Reshaping a helical minibinder against a Lactococcus DUF956 family protein

The starting design is an 85-residue minibinder with three helices, and its target is a DUF956 family protein from Lactococcus sp. NH2-7C.

Target sequence: MELTAAASALIGAAVSGKLELGDEGFVFHYGKQNGGSSLFFAWSEIDKLELSISFRGRLKKIFAVFVRGNVFRFTSDEVSPILKLMRERIGSSKMIRARNLFSPFVIFGK

Starting design: QNEYEILLKALKKIAKKVAKKIVKIIKSFVKKVKKGGDKDKLEEKLYKKVYKILAKYAPGMSPAEQEIFFDILEDLFYELLKDMQ

Folding the sequences together gives this model.
Amino acid sequence: MELTAAASALIGAAVSGKLELGDEGFVFHYGKQNGGSSLFFAWSEIDKLELSISFRGRLKKIFAVFVRGNVFRFTSDEVSPILKLMRERIGSSKMIRARNLFSPFVIFGK
Amino acid sequence: QNEYEILLKALKKIAKKVAKKIVKIIKSFVKKVKKGGDKDKLEEKLYKKVYKILAKYAPGMSPAEQEIFFDILEDLFYELLKDMQ
């Protein structure tokens, strides 16, 4: 099953581009300026994927891919079909709900 | 319904103020690391400053309110980071 979707990557700065999901992995294509660039992520090399759920129970448009000790964050309006296909490729056990960024600072009243 | 909407607006107001403060602290941290500061010590100071800001507001919230507040704060924080140079 294949999917192409507009997306942005948070790699230092926010970079607009496209995700292309295929049989062996996915490619993030960015920049048409000066020849374009791409990043390839093999399904077999993905350690886990973190997805975010709002307090209302809705899937947020950001997710993180962990590969070879690195983390890559992507945003897309098409996050739902993207994550469904990624789940089919890497398996449900590698699909983890991300903790809130500020949860380590939780302070209960005294 | 009106009580819930009033609560959300109040939490969003606080979250917006807190997010701006935290982004300022992170900008300062990044600059100090780029100047060759001791990263481990700077990270400890960063954590303490962020904790101090959150400690001013979060204890007045119930656990359910904190969950909502942190969710809103995270969204606003990422929005502000995208606007950074």

Helices 2 and 3 of the binder, with Ile22 from helix 1, gather around a largely hydrophobic stretch of the target running from Asn100 to Ile107. Nearby, binder Asp71, Glu74 and Asp75 form salt bridges with target Lys60, while binder Leu8, Ile68 and Asp71 lie against target Phe55. All structures and binding effects described here come from computation, with no laboratory measurement behind them. Each round makes one or more replacements in the baseline, the best design up to that point.

Round 1. With A55F and F77Q, the modelled interface deteriorates. Binder Ala55 only grazes target Ile107 in the baseline, whereas binder Phe77 rests on target Leu101 and Phe102. The variant has no reliable placement on the target. A polar glutamine may cover those hydrophobic residues poorly, or the new ring at 55 may crowd its surroundings. Neither replacement is kept.

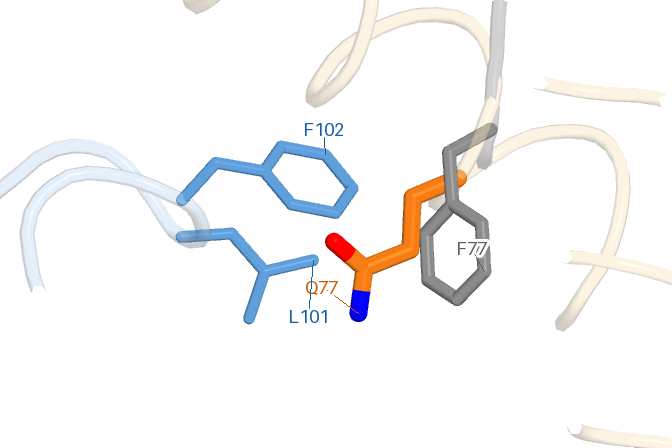
F77Q overlaid on the baseline pose near target Leu101 and Phe102, with the old side chain gray, the new one orange and target residues blue, as in all close-ups. In every panel, a dashed line is a polar contact in that particular model; some don't hold up in repeat predictions, and the text doesn't count them.

Round 2. D71H is tried alone, and the modelled interface deteriorates. Binder Asp71 lies against target Ser54 and Phe55 and pairs with Lys60. Histidine is larger and carries no negative charge, so a lost salt bridge could explain why the variant finds no dependable pose. Asp71 stays.

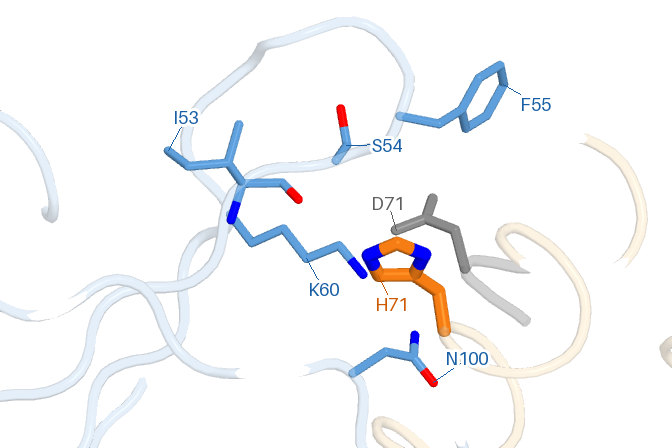
D71H overlaid on the baseline pose, with target Ser54, Phe55 and Lys60.

Round 3. Combining L8S with D71G makes the modelled interface deteriorate. Binder Leu8 and Asp71 both touch target Phe55, and the smaller serine and glycine offer that ring little surface. Glycine also removes a charged partner for target Lys60 and tends to destabilize a helix. Any of these could leave the docking as uncertain as it is, and the baseline stands.

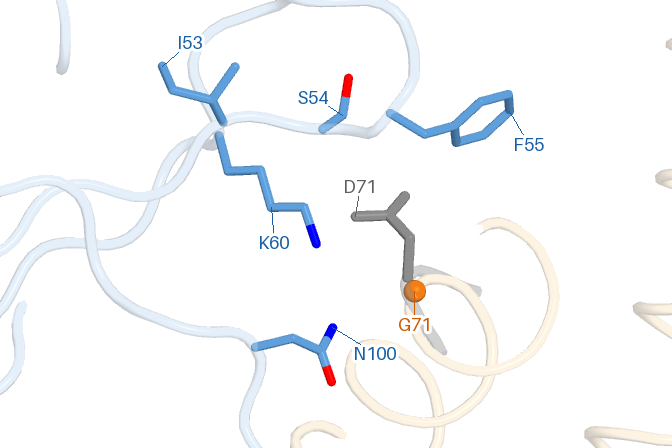
D71G superimposed on the baseline pose, beside target Ser54, Phe55 and Lys60.

Round 4. V50N and E74Q come next, and the modelled interface deteriorates. Binder Val50 sits against target Phe105. Binder Glu74 pairs with target Lys60, lies along Asn100, Leu101 and Phe102, and hydrogen-bonds to the Leu101 backbone. Glutamine keeps the shape but drops the charge, while asparagine puts a polar group beside an aromatic ring. With no trustworthy pose, either may be responsible, and both are dropped.

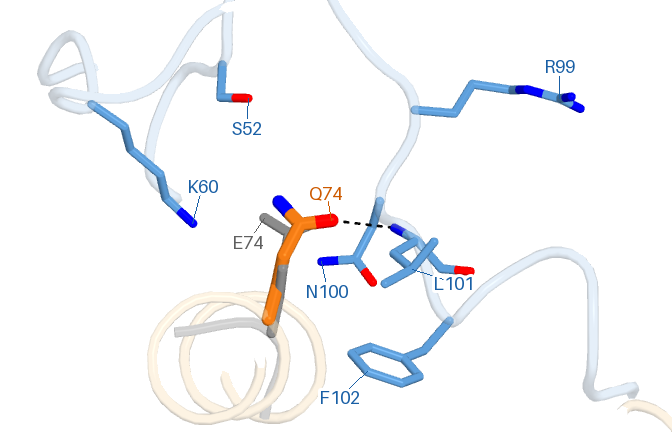
E74Q among target Lys60, Asn100, Leu101 and Phe102.

Round 5. On introducing Y47N and A58S, the modelled interface deteriorates. Binder Tyr47 leans on target Phe105, and binder Ala58 just reaches target Ile107. Both replacements add polarity near hydrophobic target residues, but the variant's placement is unresolved and their effects cannot be separated. The baseline is unchanged.

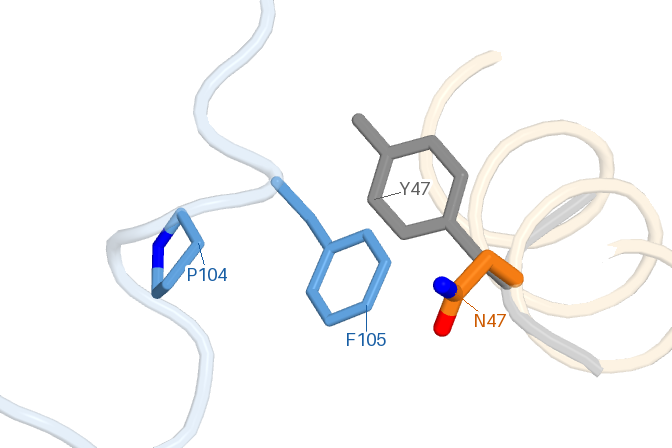
Y47N overlaid on the baseline pose, next to target Pro104 and Phe105.

Round 6. Under the single replacement L73V, the modelled interface deteriorates. Binder Leu73 contacts target Phe102, and the valine variant does not settle convincingly on the target. Valine is also hydrophobic, but it is shorter and less suited to a helix, so reach or helix stability probably matters here. Leu73 is retained.

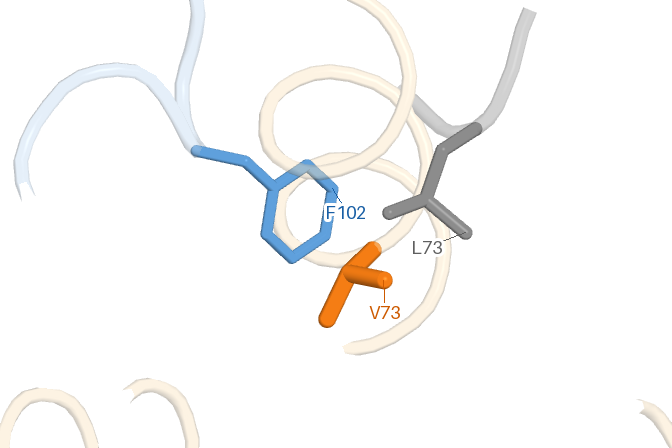
L73V superimposed on the baseline pose, facing target Phe102.

Round 7. V30D, Q66L and F70L are made together, and the modelled interface improves. Binder position 66 trades a hydrogen bond to the backbone of target Ile107 for hydrophobic contact with Val106. Binder Leu70 keeps its backbone hydrogen bond to target Asn100 and its contact with Val106, but gives up the old ring's contacts with Phe102, Ser103 and Phe105. Position 30 has no lasting target contact before or after.

Elsewhere, binder Leu54 gains target Phe102 and Val106, and binder Ala58 also reaches Val106, while binder Tyr51 and Pro59 lose target Ile107. The smaller residue at 70 may let this stretch of the target settle closer to helix 2, though no replacement can be credited alone. All three enter the baseline.

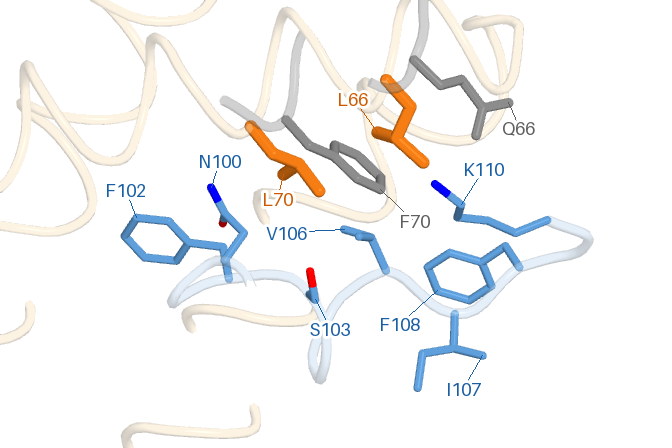
F70L and Q66L, with target Asn100, Phe102, Val106, Ile107 and Phe108.

Round 8. Y51D follows, and the modelled interface deteriorates sharply. In the current baseline, binder Tyr51 lies against target Phe105 and Phe108. Aspartate removes a broad aromatic surface and puts a charge beside two nonpolar rings, a likely reason that no credible pose emerges. Tyr51 stays.

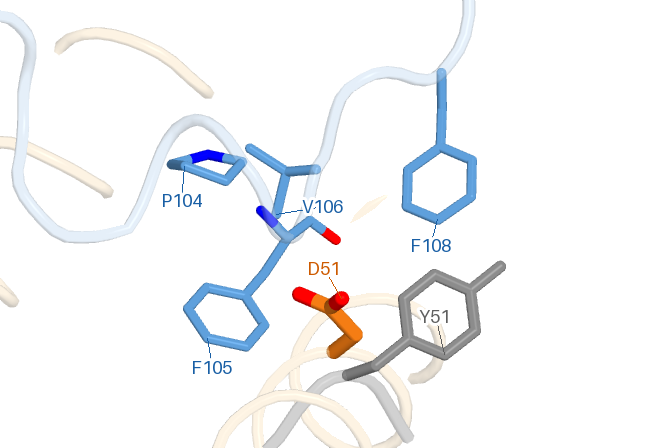
Y51D overlaid on the baseline pose, near target Phe105, Val106 and Phe108.

Round 9. With D71Q and F77M, the modelled interface deteriorates severely. Binder Asp71 now has a backbone hydrogen bond to target Lys60 as well as its salt bridge and its contacts with Ser54 and Phe55. Binder Phe77 still covers target Leu101 and Phe102. Glutamine lacks the charge and methionine the flat ring, and the variant cannot be placed with confidence. The result fits a need for acid at 71, although Met77 may contribute. Both are discarded.

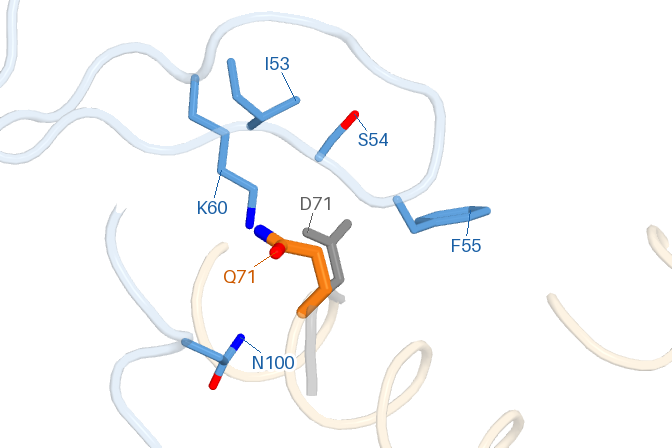
D71Q superimposed on the baseline pose, with target Ser54, Phe55 and Lys60.

Round 10. The pair L54I and P63L makes the modelled interface deteriorate. Binder Leu54 touches target Phe102, Phe105 and Val106, whereas binder Pro63 has no persistent contact. Isoleucine branches closer to the backbone and might fit less well among those three residues. The pose is uncertain, however, and an effect of Leu63 cannot be excluded. Neither is carried forward.

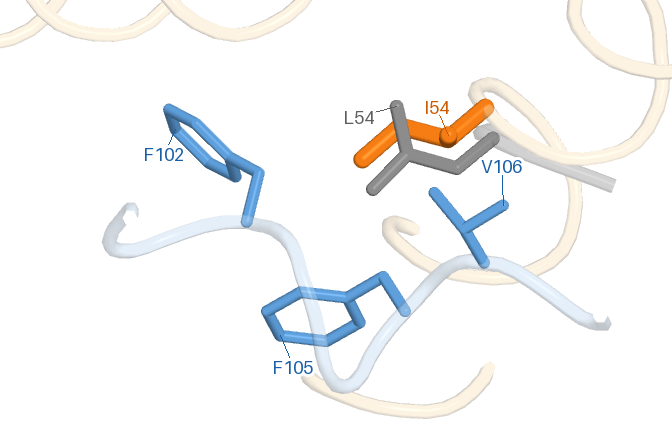
L54I among target Phe102, Phe105 and Val106.

Round 11. When L66K, L73A and Y78I are combined, the modelled interface deteriorates. In the baseline, binder Leu66 meets target Val106, binder Leu73 meets target Phe102, and binder Tyr78 spans target Leu10, Ile62 and Leu101. The variant yields no reliable arrangement. Lysine brings charge to a hydrophobic contact, and alanine shortens position 73 even more than valine did. Either is a plausible cause, and the effect of Ile78 is not isolated. The baseline holds.

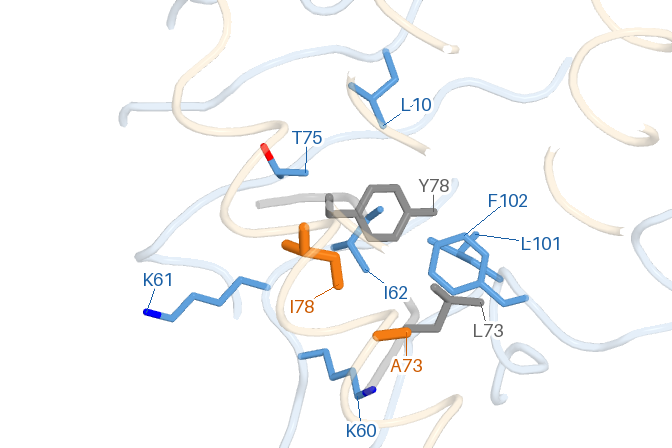
Y78I and L73A, with target Leu10, Ile62, Leu101 and Phe102.

Round 12. After L8Q and E74R, the modelled interface deteriorates heavily. Binder Leu8 rests on target Phe55, while binder Glu74 pairs with target Lys60 and holds Asn100 and Leu101. Arginine would put a positive charge beside that lysine, and glutamine would make the Phe55 contact more polar. No dependable pose remains. Like round 4, this suggests a preference for acid at 74 without proving it. Both are rejected.

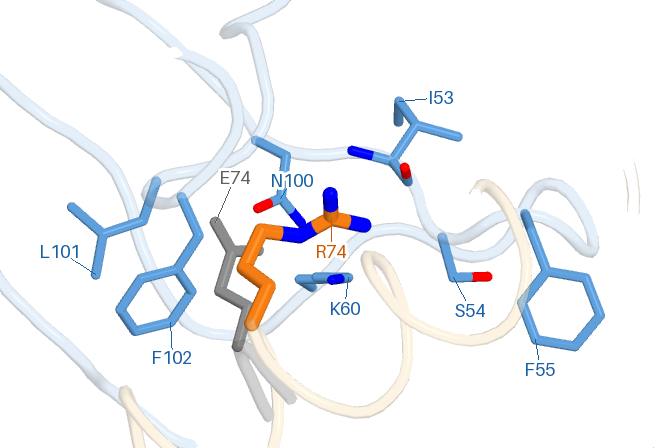
E74R overlaid on the baseline pose, near target Lys60, Asn100 and Leu101.

Round 13. I22S is paired with Y78F, and the modelled interface deteriorates markedly. Binder Ile22 contacts target Phe102, and binder Tyr78 contacts target Leu10, Ile62 and Leu101. Phenylalanine removes only a hydroxyl, whereas serine removes most of a hydrophobic side chain. The latter looks the likelier reason the variant has no clear placement, but it is not tested alone. The baseline is kept.

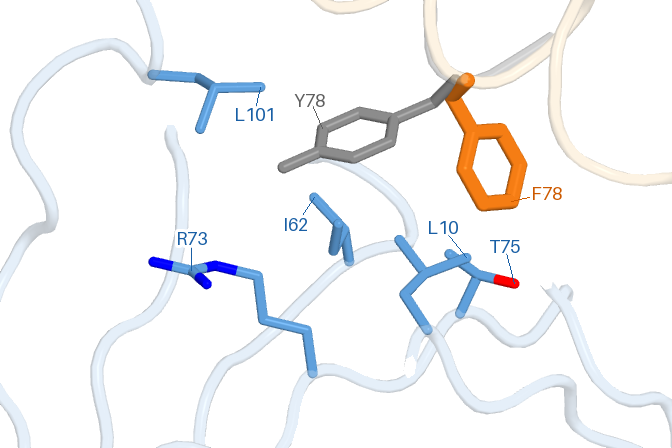
Y78F superimposed on the baseline pose, beside target Leu10, Ile62 and Leu101.

Round 14. With P63N and Y78I, the modelled interface improves. Binder position 63 goes from no lasting contact to a faint touch on target Lys110. Binder Ile78 keeps target Ile62 but exchanges Leu10 and Leu101 for Lys60 and Lys61, whose long carbon chains can accommodate a hydrophobic neighbour. Binder Asp30 now meets target Ala13, binder Glu74 adds packing against target Lys60, and binder Asp75 gains a salt bridge with target Arg58.

The smaller side chain at 78 may let helix 3 sit closer to this basic patch, though Asn63 could share the credit. Y78I also appeared in round 11, which points to its companions there as the likelier problem. Both replacements join the baseline.

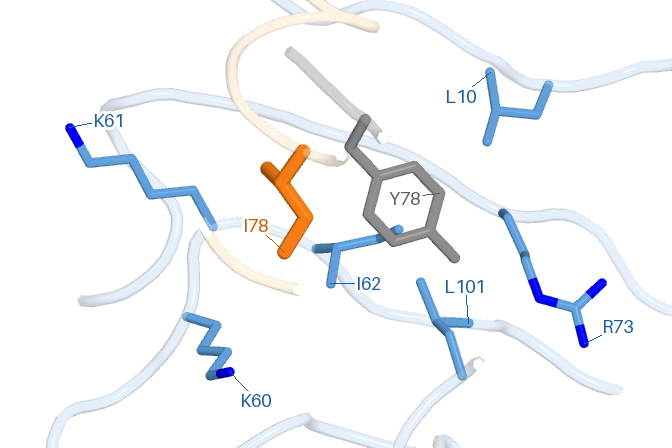
Y78I with target Leu10, Lys60, Lys61, Ile62 and Leu101.

Round 15. I26T is made on its own, and the modelled interface improves. Neither isoleucine nor threonine at this position in binder helix 1 keeps a contact with the target, so the contacts do not explain the gain. Thr26 is carried forward.

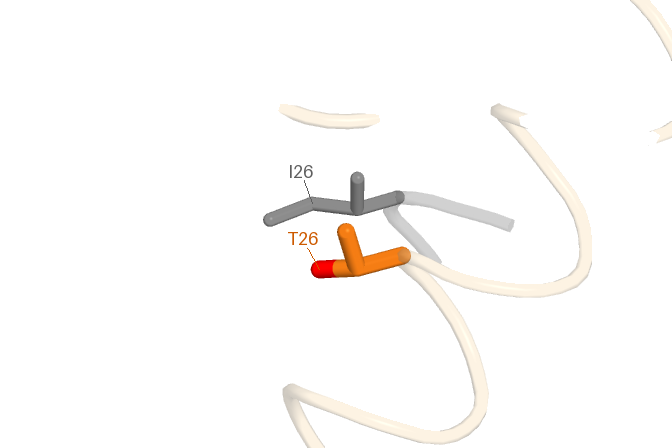
I26T, with no target residue near enough to be drawn.

Round 16. A10R and Y47N are applied, and the modelled interface improves. Binder position 10 stays clear of the target, and binder Asn47 touches target Phe105 as the tyrosine did. The gains lie elsewhere: binder Asn63 and Leu66 both reach target Phe108, and Asn63 hydrogen-bonds to the backbone of target Gly109. How either replacement brings this about is unclear. Y47N was part of the setback in round 5, so its effect may depend on the surrounding sequence, or A58S may have caused that loss. Both replacements are kept.

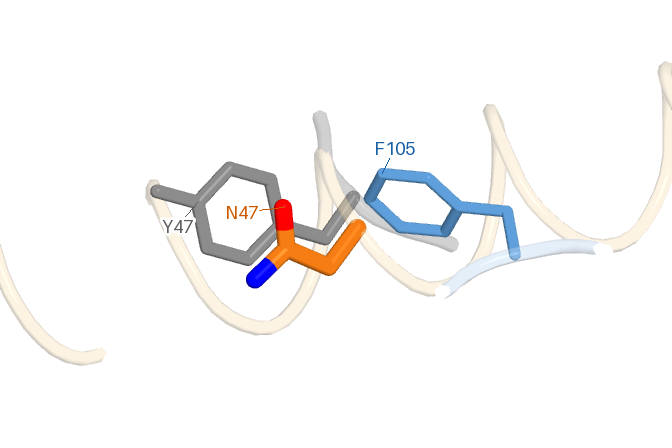
Y47N beside target Phe105.

The design from round 16 is the best overall, carrying A10R, I26T, V30D, Y47N, P63N, Q66L, F70L and Y78I. Its modelled interface is confidently placed and greatly improved over the start.

Final design: QNEYEILLKRLKKIAKKVAKKIVKITKSFDKKVKKGGDKDKLEEKLNKKVYKILAKYAPGMSNAELEIFLDILEDLFIELLKDMQ

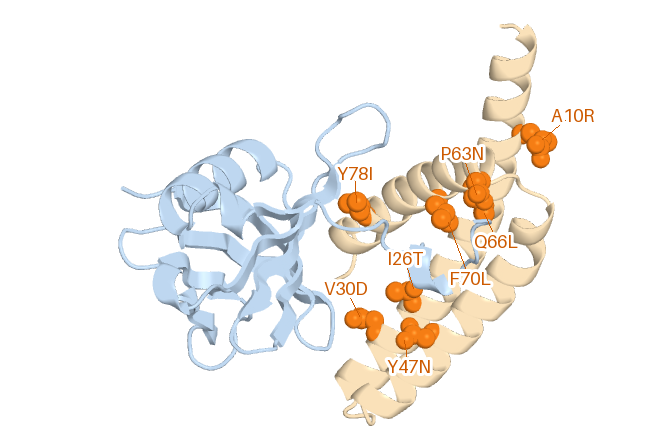
The whole final complex, with the target pale blue, the binder pale orange and side chains that differ from the start as orange spheres.

The predictions favor, first, a close hydrophobic fit around target Leu101, Phe102, Phe105, Val106 and Phe108. Binder Ile22, Val50, Tyr51, Leu54, Ala58, Leu66, Leu70, Leu73 and Phe77 supply it. The single replacements support a large, uncharged side chain at 51 and leucine over valine at 73. Bigger is not always better, since Leu70, Ile78 and Asn47 each take the place of an aromatic residue in an improved design, though always alongside other changes.

Second, they favor acidic side chains at binder positions 71, 74 and 75, facing target Lys60 and Arg58, with a compact hydrophobic residue at 78 against target Lys60 and Ile62. Polar contacts finish the edges, where binder Asn63 bonds to the backbone of target Gly109, and binder Asp30 and Lys34 to that of target Ala14. The changes to avoid, on these predictions, are removing or reversing the negative charge at 71 or 74, and shortening or charging the side chains that cradle target Phe102, apart from the F70L exchange, or replacing Tyr51 with a small acid.